User: What is the target, and where does the antibody sit on it?

Expert: The target is UBC9, the SUMO-conjugating enzyme of Ancylostoma. The site combines the end of a helix, neighbouring loops and parts of a sheet. All structures and binding effects discussed here are computed, not measured.

User: These are the starting sequences, each chain numbered sequentially rather than by an antibody scheme.

Target: MAGIAAGRLAEERKAWRKDHPFGFIAKPVKNPDGTLNLFNWECAIPGKKDTIWEGGLYKIRMLFKDDFPSTPPKCKFEPPLFHPNVYPSGTVCLSLLDENKDWKPSITIKQLLIGIQDLLNNPNPDDPAQAEAYQIFCQNR

Antibody Fv: VH: EVQLVQSGGDLVQPGGSLRLSCAVSGFTLGDYIMTWVRQAPGRGLEWVSLIGDEVGPVYADSVKGRFTISRDNSKNTLYLQMNSLRVEDTAVYYCARGQNPTRSPGGLLYWGQGTLVTVSS VL: DIQMTQSPSALSASVGDRVTITCQASQDIDIYLNWYQQKPGKAPKLLIYDADDLQTGVPSRFSGGGSGTDFTFTISSLQPEDIATYYCHQVYGQSSTFGQGTKVELK

Predicted structure:
């Protein structure tokens, strides 16, 4: 039953509306009938101060499955961001987003967005899946 | 008691410079995002700039490159340095503080008394 | 930039009337909209934040509503002390924008 996922996502929305880091955006999209789609979030990440990303606002979509929070959301930059740990599709490659690595059901949307912000300036060169994007980025800037 | 006491308003010529001050008490300046808002005579409110500890300065397009927001946490004082002033910068300038010490959005709860800047030949 | 269009620019009403002011955003700003009251020669006063949350100490005749792009502000029964100019204010993301204001006068 998707009731557990919907309940957790409703709690995440309530918490986000009450308190979130300045400049970040996270909201569920609306269905055609005006109701919220809690499984599809439009988000935005400001570039961190004192990095090459400062001044930018990077749009990212979070897509949740019915078994959330047992599995992490899929996170996609829209449009795709040119970054060693972002696939050409825009999908973010991060251990926090991998159910077999560092994902834990207690991780919040706030923590994910902050973690992705940090990834922008701290690419991981040692992951074989990330190495392909890393090589392209470093070679072609 | 939260107080924001403003100073530094003056009459200046176009192209001139002026520094506005906002001395705060009743809270720690560095814990909050601080905002400047201006209001031309007979006109509406216009956001100018904001600054916080983890938030770099942000400026309205109309003042970007000419105005600099800064603060001195040891003196609990917020500043707005205004350079290359234009006639359309004539306004009452307000400093303001948000509702909470967190970085969440919210309203501007505490306002200074306003200080008039007149830019005229 | 997010544009805020506030309507009407001015209105006249009698004591006891219901007053409604609207604000439209040029893009979806969720609930991140505030309402202020300003009297001549004074700094603005925060009345409502997050679209519909009443600031502490503000009389219950004031209310707000809406989300996304369309917002309303209502005074259920106008009092003489409510004669002022009212502003909406979006705080979505890193910058902000005020509506142009609505002057409320006593008929």
């Amino acid at each position: 039953m998707a009731g557990i996922a919907a309940g957790r996502l409703a709690e995440e929305r309530k918490a986000w509306r009450k308190d979130h880091p300045f400049g970040f955006i996270a909201k569920p999209v609306k269905n055609p009938d005006g109701t919220l789609n809690l499984f599809n979030w439009e988000c935005a990440i400001p570039g961190k101060k004192d990095t090459i990303w400062e001044g930018g606002l990077y749009k990212i979509r979070m897509l949740f499955k019915d078994d959330f929070p047992s599995t992490p959301p899929k996170c996609k930059f829209e449009p795709p961001l040119f970054h060693p740990n972002v696939y050409p599709s825009g999908t973010v490659c991060l251990s926090l987003l991998d159910e077999n690595k560092d994902w834990k059901p207690s991780i919040t949307i706030k923590q994910l967005l902050i973690g992705i912000q940090d990834l922008l300036n701290n690419p991981n060169p040692d992951d074989p899946a990330q190495a392909e994007a890393y090589q392209i980025f470093c070679q072609n800037r | 008691e939260v107080q924001l006491v403003q100073s530094g308003g003056d009459l200046v010529q176009p192209g001139g410079s002026l520094r506005l001050s906002c001395a705060v008490s009743g809270f720690t300046l560095g814990d909050y995002i601080m905002t400047w808002v201006r209001q031309a005579p007979g006109r509406g409110l216009e956001w100018v700039s904001l600054i916080g500890d983890e938030v770099g300065p942000v400026y309205a397009d109309s003042v970007k490159g000419r105005f600099t927001i800064s603060r001195d946490n040891s003196k609990n004082t917020l500043y707005l340095q205004m350079n290359s002033l234009r006639v359309e910068d004539t306004a009452v300038y307000y400093c303001a503080r948000g509702q909470n010490p967190t970085r969440s959005p919210g309203g501007l709860l505490y306002w200074g008394q306003g200080t008039l800047v007149t830019v005229s030949s | 930039d997010i544009q805020m269009t506030q309507s009407p620019s001015a209105l006249s009403a009698s004591v006891g009337d219901r007053v409604t002011i609207t604000c439209q955003a040029s893009q979806d700003i969720d609930i991140y909209l505030n309402w202020y009251q300003q009297k001549p020669g004074k700094a603005p006063k925060l009345l409502i934040y997050d679209a519909d949350d009443l600031q502490t100490g503000v009389p219950s005749r004031f209310s707000g509503g809406g989300s996304g792009t369309d917002f309303t502000f209502t005074i259920s029964s106008l009092q003489p002390e409510d004669i002022a100019t009212y502003y909406c204010h979006q705080v979505y993301g890193q910058s902000s924008t005020f509506g142009q204001g609505t002057k409320v006068e006593l008929k």

How do they meet?

Expert: VH Ile33, Leu50 and Val55 gather around target Phe22. VL Asp30 forms salt bridges with target Arg13 and Arg17, while VL Tyr32 and Tyr92 rest on target His20 and Ile25, respectively.

User: For binding, is VH Glu54Asp + VL Gly93Phe an improvement or a regression over the start?

Expert: A large predicted regression. VH Glu54 originally grazes target Lys49, and VL Gly93 lies near target Phe22, Gly23 and Ile25. The mutant has no reliable pose, so its contacts cannot show whether the shorter acid or the bulky ring is responsible.

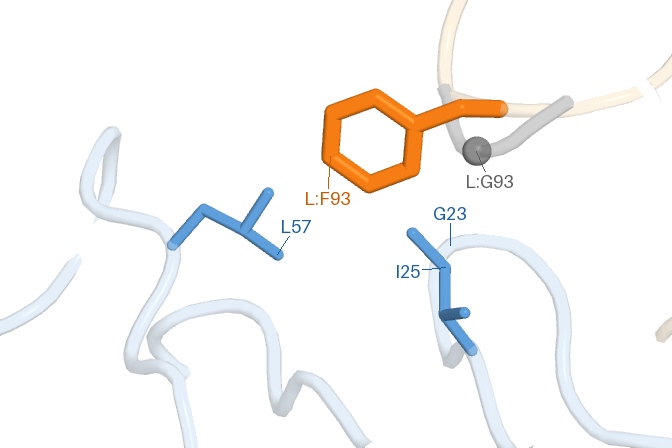
VL Gly93Phe near target Gly23, Ile25 and Leu57, with the old side chain gray, the new one orange and target residues blue. These views use one predicted model apiece and draw its polar contacts as dashes; the text goes by what most predictions agree on, which may be fewer bonds.

User: True or false: with VH Ile33Phe + VL Tyr92Leu, predicted binding falls below the running best.

Expert: False; it is predicted to bind about as well, and the start stays. VH Phe33 meets target Phe22 as isoleucine does. VL Leu92 keeps the contact with target Ile25 but loses tyrosine's hydrogen bond to Lys27, suggesting that this bond is dispensable.

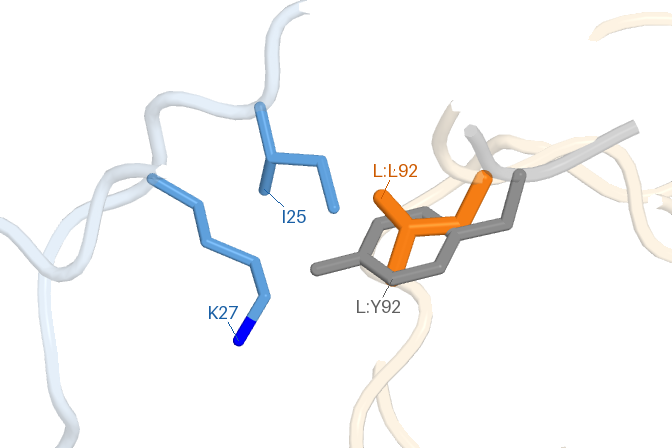
VL Tyr92Leu beside target Ile25 and Lys27.

User: Rate VH Gly56Met + VL Asp30Tyr as positive, negative or null for affinity.

Expert: Strongly negative, by prediction. The mutant cannot be placed with confidence. Neutral tyrosine cannot reproduce VL Asp30's salt bridges to target Arg13 and Arg17, a plausible cause, although methionine also adds bulk where VH Gly56 skims target Lys49.

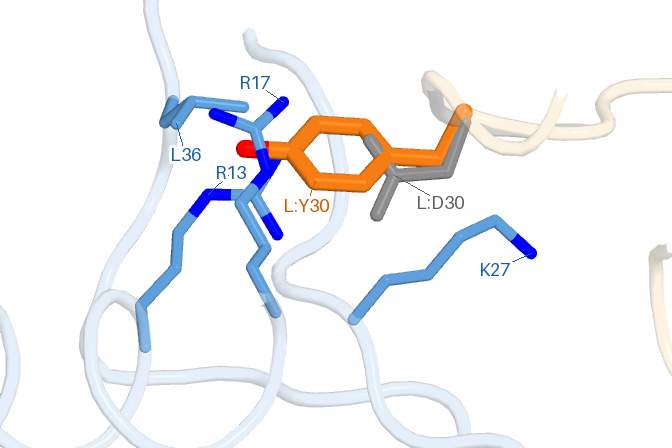
VL Asp30Tyr overlaid on the earlier pose, near target Arg13, Arg17 and Lys27.

User: Statement: VH Leu50Val + VL Tyr32Gln would impair recognition of the target. True?

Expert: Not true; modelled recognition stays about steady, and neither mutation is kept. The smaller VH Val50 still reaches target Phe22. VL Gln32 only brushes target His20, so the tyrosine ring's packing there may contribute little.

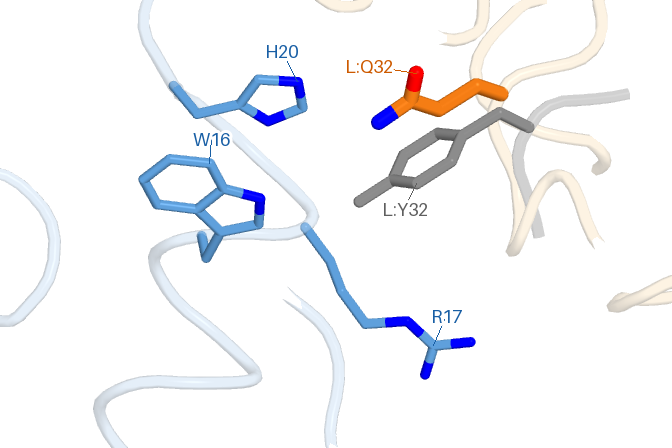
VL Tyr32Gln with target Trp16, Arg17 and His20.

User: Is VH Val55Ile + VH Gly106Lys an improvement or a regression?

Expert: A predicted improvement, and the new running best. One carbon larger than valine, VH Ile55 covers target Pro46 as well as Phe22. VH Lys106 donates hydrogen bonds to the backbone of target Arg17 and Lys18, where glycine has no lasting contact. Exposed carbonyls at a helix end generally suit lysine, but either mutation could supply the gain.

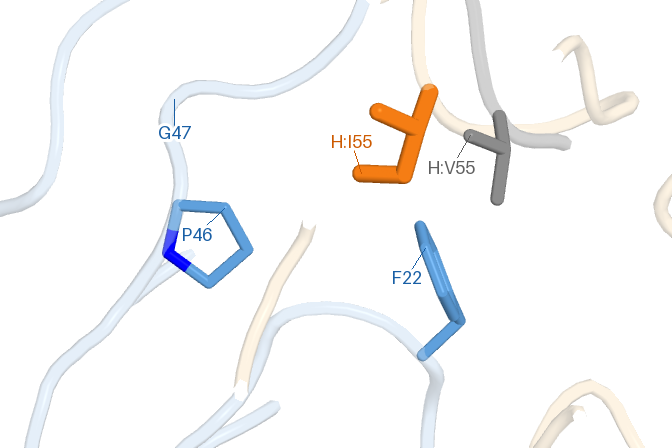
VH Val55Ile with target Phe22, Pro46 and Gly47.

User: True or false: with VH Ile33Leu + VL Asp28Pro, the antibody no longer binds as well as the running best.

Expert: True, it is expected to bind less well. VH Leu33 still touches target Phe22, but proline removes VL Asp28's salt bridge and backbone hydrogen bond to target Lys27. That loss may outweigh a new salt bridge between VH Glu54 and target Lys48.

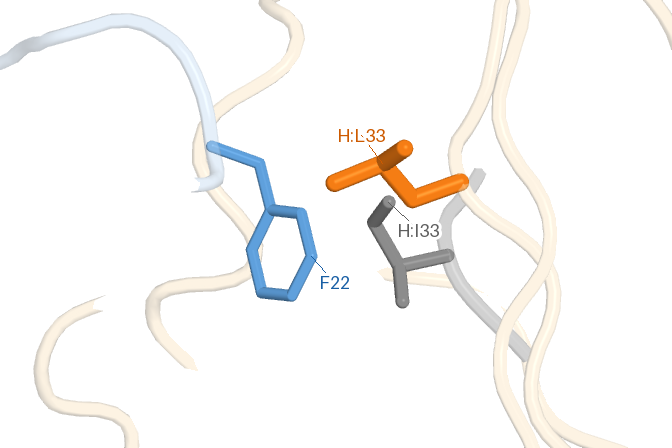
VH Ile33Leu beside target Phe22.

User: How does VH Arg103Gly + VL Gln94Ile rate for affinity: positive, negative or null?

Expert: Positive in the predictions, and both mutations carry forward. VL Ile94 keeps glutamine's contact with target Gly23 and adds Leu57, a natural partner for a nonpolar side chain. At VH 103, a backbone hydrogen bond with target Phe22 gives way to glancing contacts. The added packing may explain the gain, though it is not isolated.

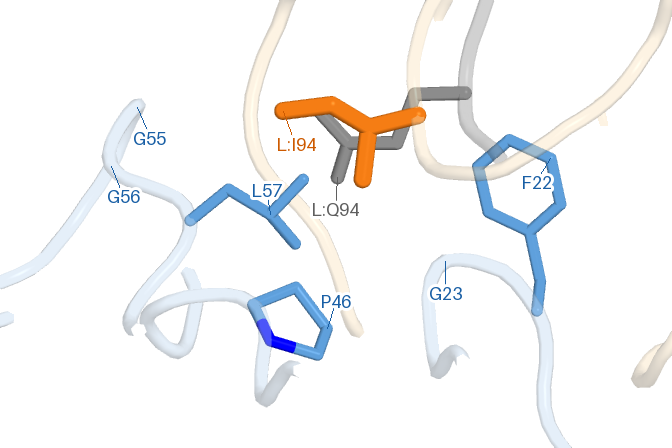
VL Gln94Ile with target Phe22, Gly23, Gly56 and Leu57.

User: Statement: VH Gly52Arg + VH Gly103Lys would impair recognition. True?

Expert: Not true; computed recognition is roughly unchanged, so the running best stands. VH 52 goes from grazing target Lys49 to leaning on Phe22. VH Lys103 lies against target Pro21, and its backbone hydrogen-bonds to target Asp19 and Phe22. The contacts do not explain why these additions bring no gain.

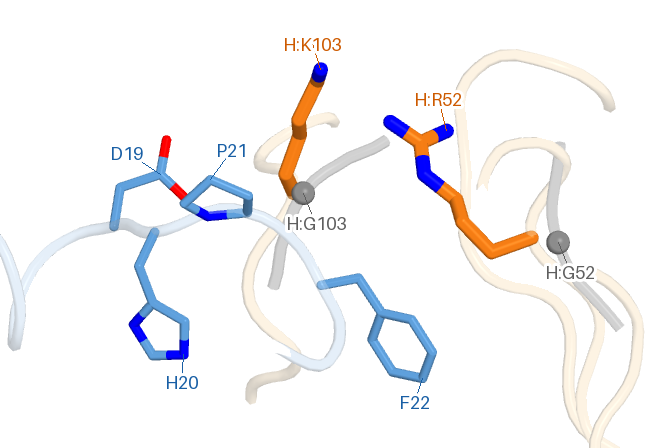
VH Gly52Arg + VH Gly103Lys with target Asp19, His20, Pro21 and Phe22.

User: Is VH Ile55Asp + VL Gly93Ser an improvement or a regression?

Expert: A severe predicted regression, with no dependable pose. Aspartate puts a charge where VH Ile55 covers target Phe22 and Pro46, probably a poor match for those nonpolar rings. The serine added at VL 93, near target Gly23, could also contribute.

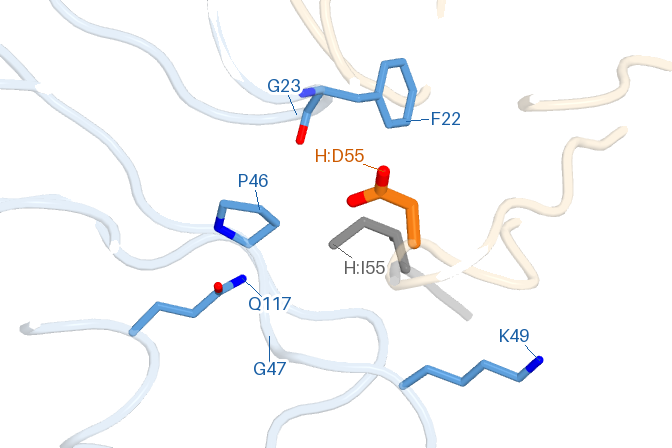
VH Ile55Asp overlaid on the earlier pose, near target Phe22, Pro46 and Lys49.

User: True or false: VH Glu54Gly + VL Tyr92Arg binds less well than the running best.

Expert: True, far less well by prediction. VH Gly54 loses the backbone hydrogen bond with target Lys49, perhaps because the loop loosens. VL Arg92 gives up tyrosine's packing against target Ile25 and Lys27, and that lysine may repel it. Either loss could matter.

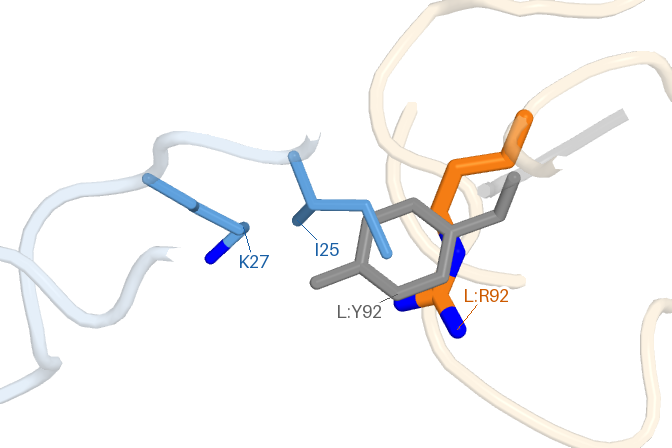
VL Tyr92Arg with target Ile25 and Lys27.

User: Rate VL Tyr92Phe + VL Gly93Thr as positive, negative or null.

Expert: Null, most likely, for predicted affinity, so neither is kept. VL Phe92 preserves the packing against target Ile25 and Lys27, suggesting the hydroxyl is unnecessary. VL Thr93 loses glycine's faint contacts, and VH Glu54's backbone bond with target Lys49 disappears without evident net cost.

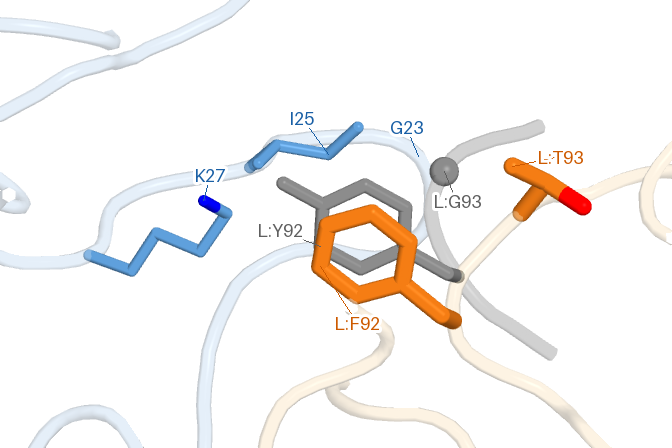
VL Tyr92Phe + VL Gly93Thr with target Gly23, Ile25 and Lys27.

User: Statement: VH Ile55Val + VH Lys106Gly would impair recognition. True?

Expert: True, modelled recognition is greatly impaired. These reversions leave VH Val55 on target Phe22 without Pro46, and remove VH Lys106's bonds to the backbone of target Arg17 and Lys18. This supports the pair's value without separating its members.

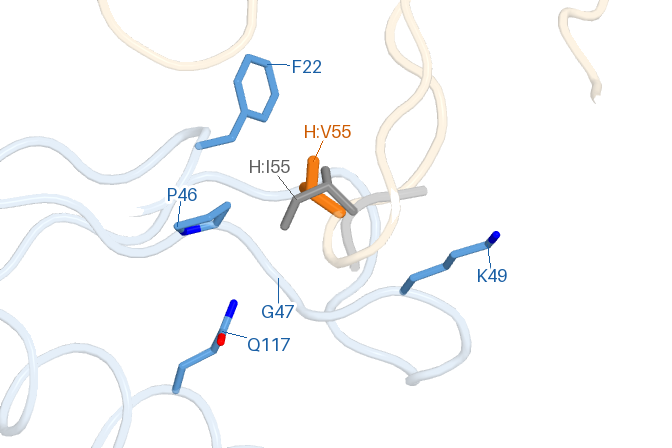
VH Ile55Val with target Phe22, Pro46 and Gly47.

User: Is VH Ile55Leu + VL Asp30Tyr an improvement or a regression?

Expert: A large computed regression, and the pose is uncertain. Both mutants containing VL Asp30Tyr fare badly, which points toward the salt bridges with target Arg13 and Arg17. Still, leucine's different branching might also fit target Phe22 and Pro46 less well.

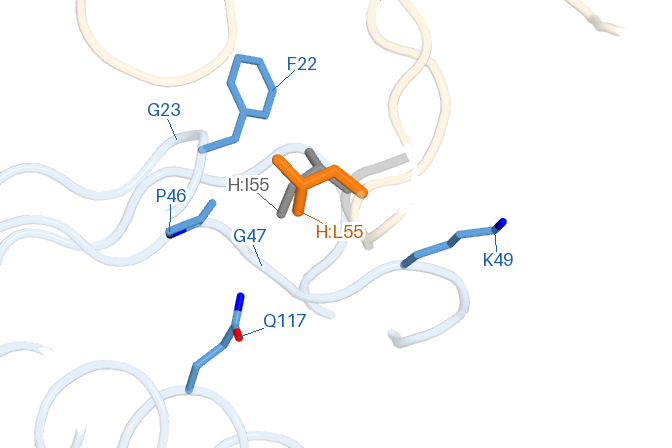
VH Ile55Leu overlaid on the earlier pose, near target Phe22, Pro46 and Lys49.

User: True or false: with VH Pro57Ser + VL Ser95Phe, binding falls short of the running best.

Expert: False; it is predicted to bind better, and both mutations are kept. VH Ser57 makes a backbone hydrogen bond to target Glu54, which proline only grazes, possibly because serine has a backbone NH to donate. VL Phe95 lightly touches target Gly55 and Leu57, where serine has no stable contact. VL Ile94 also gains target Gly56, while VL Tyr32 loses contact with target Arg17. Neither mutation can be credited alone.

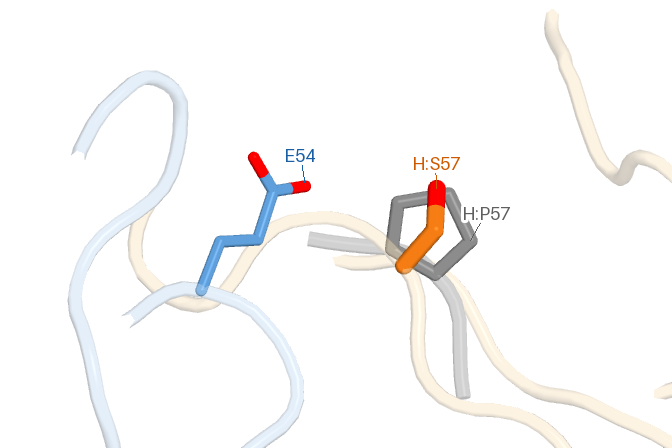
VH Pro57Ser beside target Glu54.

User: Which design is best overall?

Expert: The one carrying VH Val55Ile + Pro57Ser + Arg103Gly + Gly106Lys and VL Gln94Ile + Ser95Phe. It is predicted to bind far better than the start, with a confidently modelled interface.

Final design: VH: EVQLVQSGGDLVQPGGSLRLSCAVSGFTLGDYIMTWVRQAPGRGLEWVSLIGDEIGSVYADSVKGRFTISRDNSKNTLYLQMNSLRVEDTAVYYCARGQNPTGSPKGLLYWGQGTLVTVSS VL: DIQMTQSPSALSASVGDRVTITCQASQDIDIYLNWYQQKPGKAPKLLIYDADDLQTGVPSRFSGGGSGTDFTFTISSLQPEDIATYYCHQVYGIFSTFGQGTKVELK

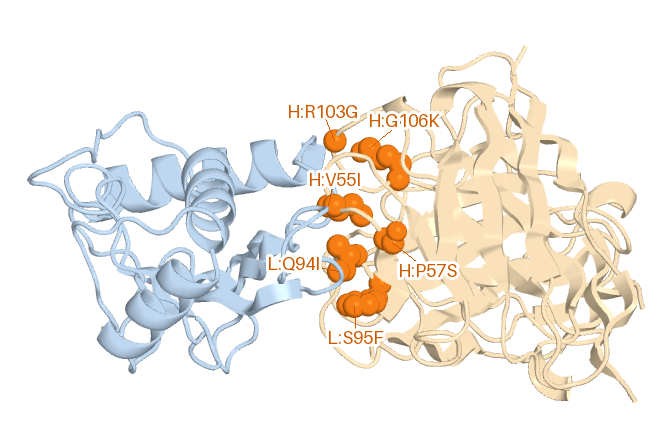
The final complex, with the target pale blue, the antibody pale orange and side chains that differ from the start as orange spheres.

User: What does this target want from a binder?

Expert: The predictions favor nonpolar side chains at VH 33, 50 and 55 around target Phe22, with VH Ile55 extending to Pro46. On VL, they favor Asp30 facing target Arg13 and Arg17, Asp28 near target Lys27, an aromatic or leucine at 92 against target Ile25, and Ile94 reaching target Leu57.

The favored design also makes backbone hydrogen bonds from VH Glu54, Ser57, Gly103 and Ser104 to target Lys49, Glu54, Phe22 and His20, respectively. VH Lys106 and VL Phe95 accompany predicted gains, though neither is among the main final contacts.

The predictions argue against a charge at VH 55 or VL 92, tyrosine at VL 30 and proline at VL 28. Because the mutations all come in pairs, each single-position preference remains an inference.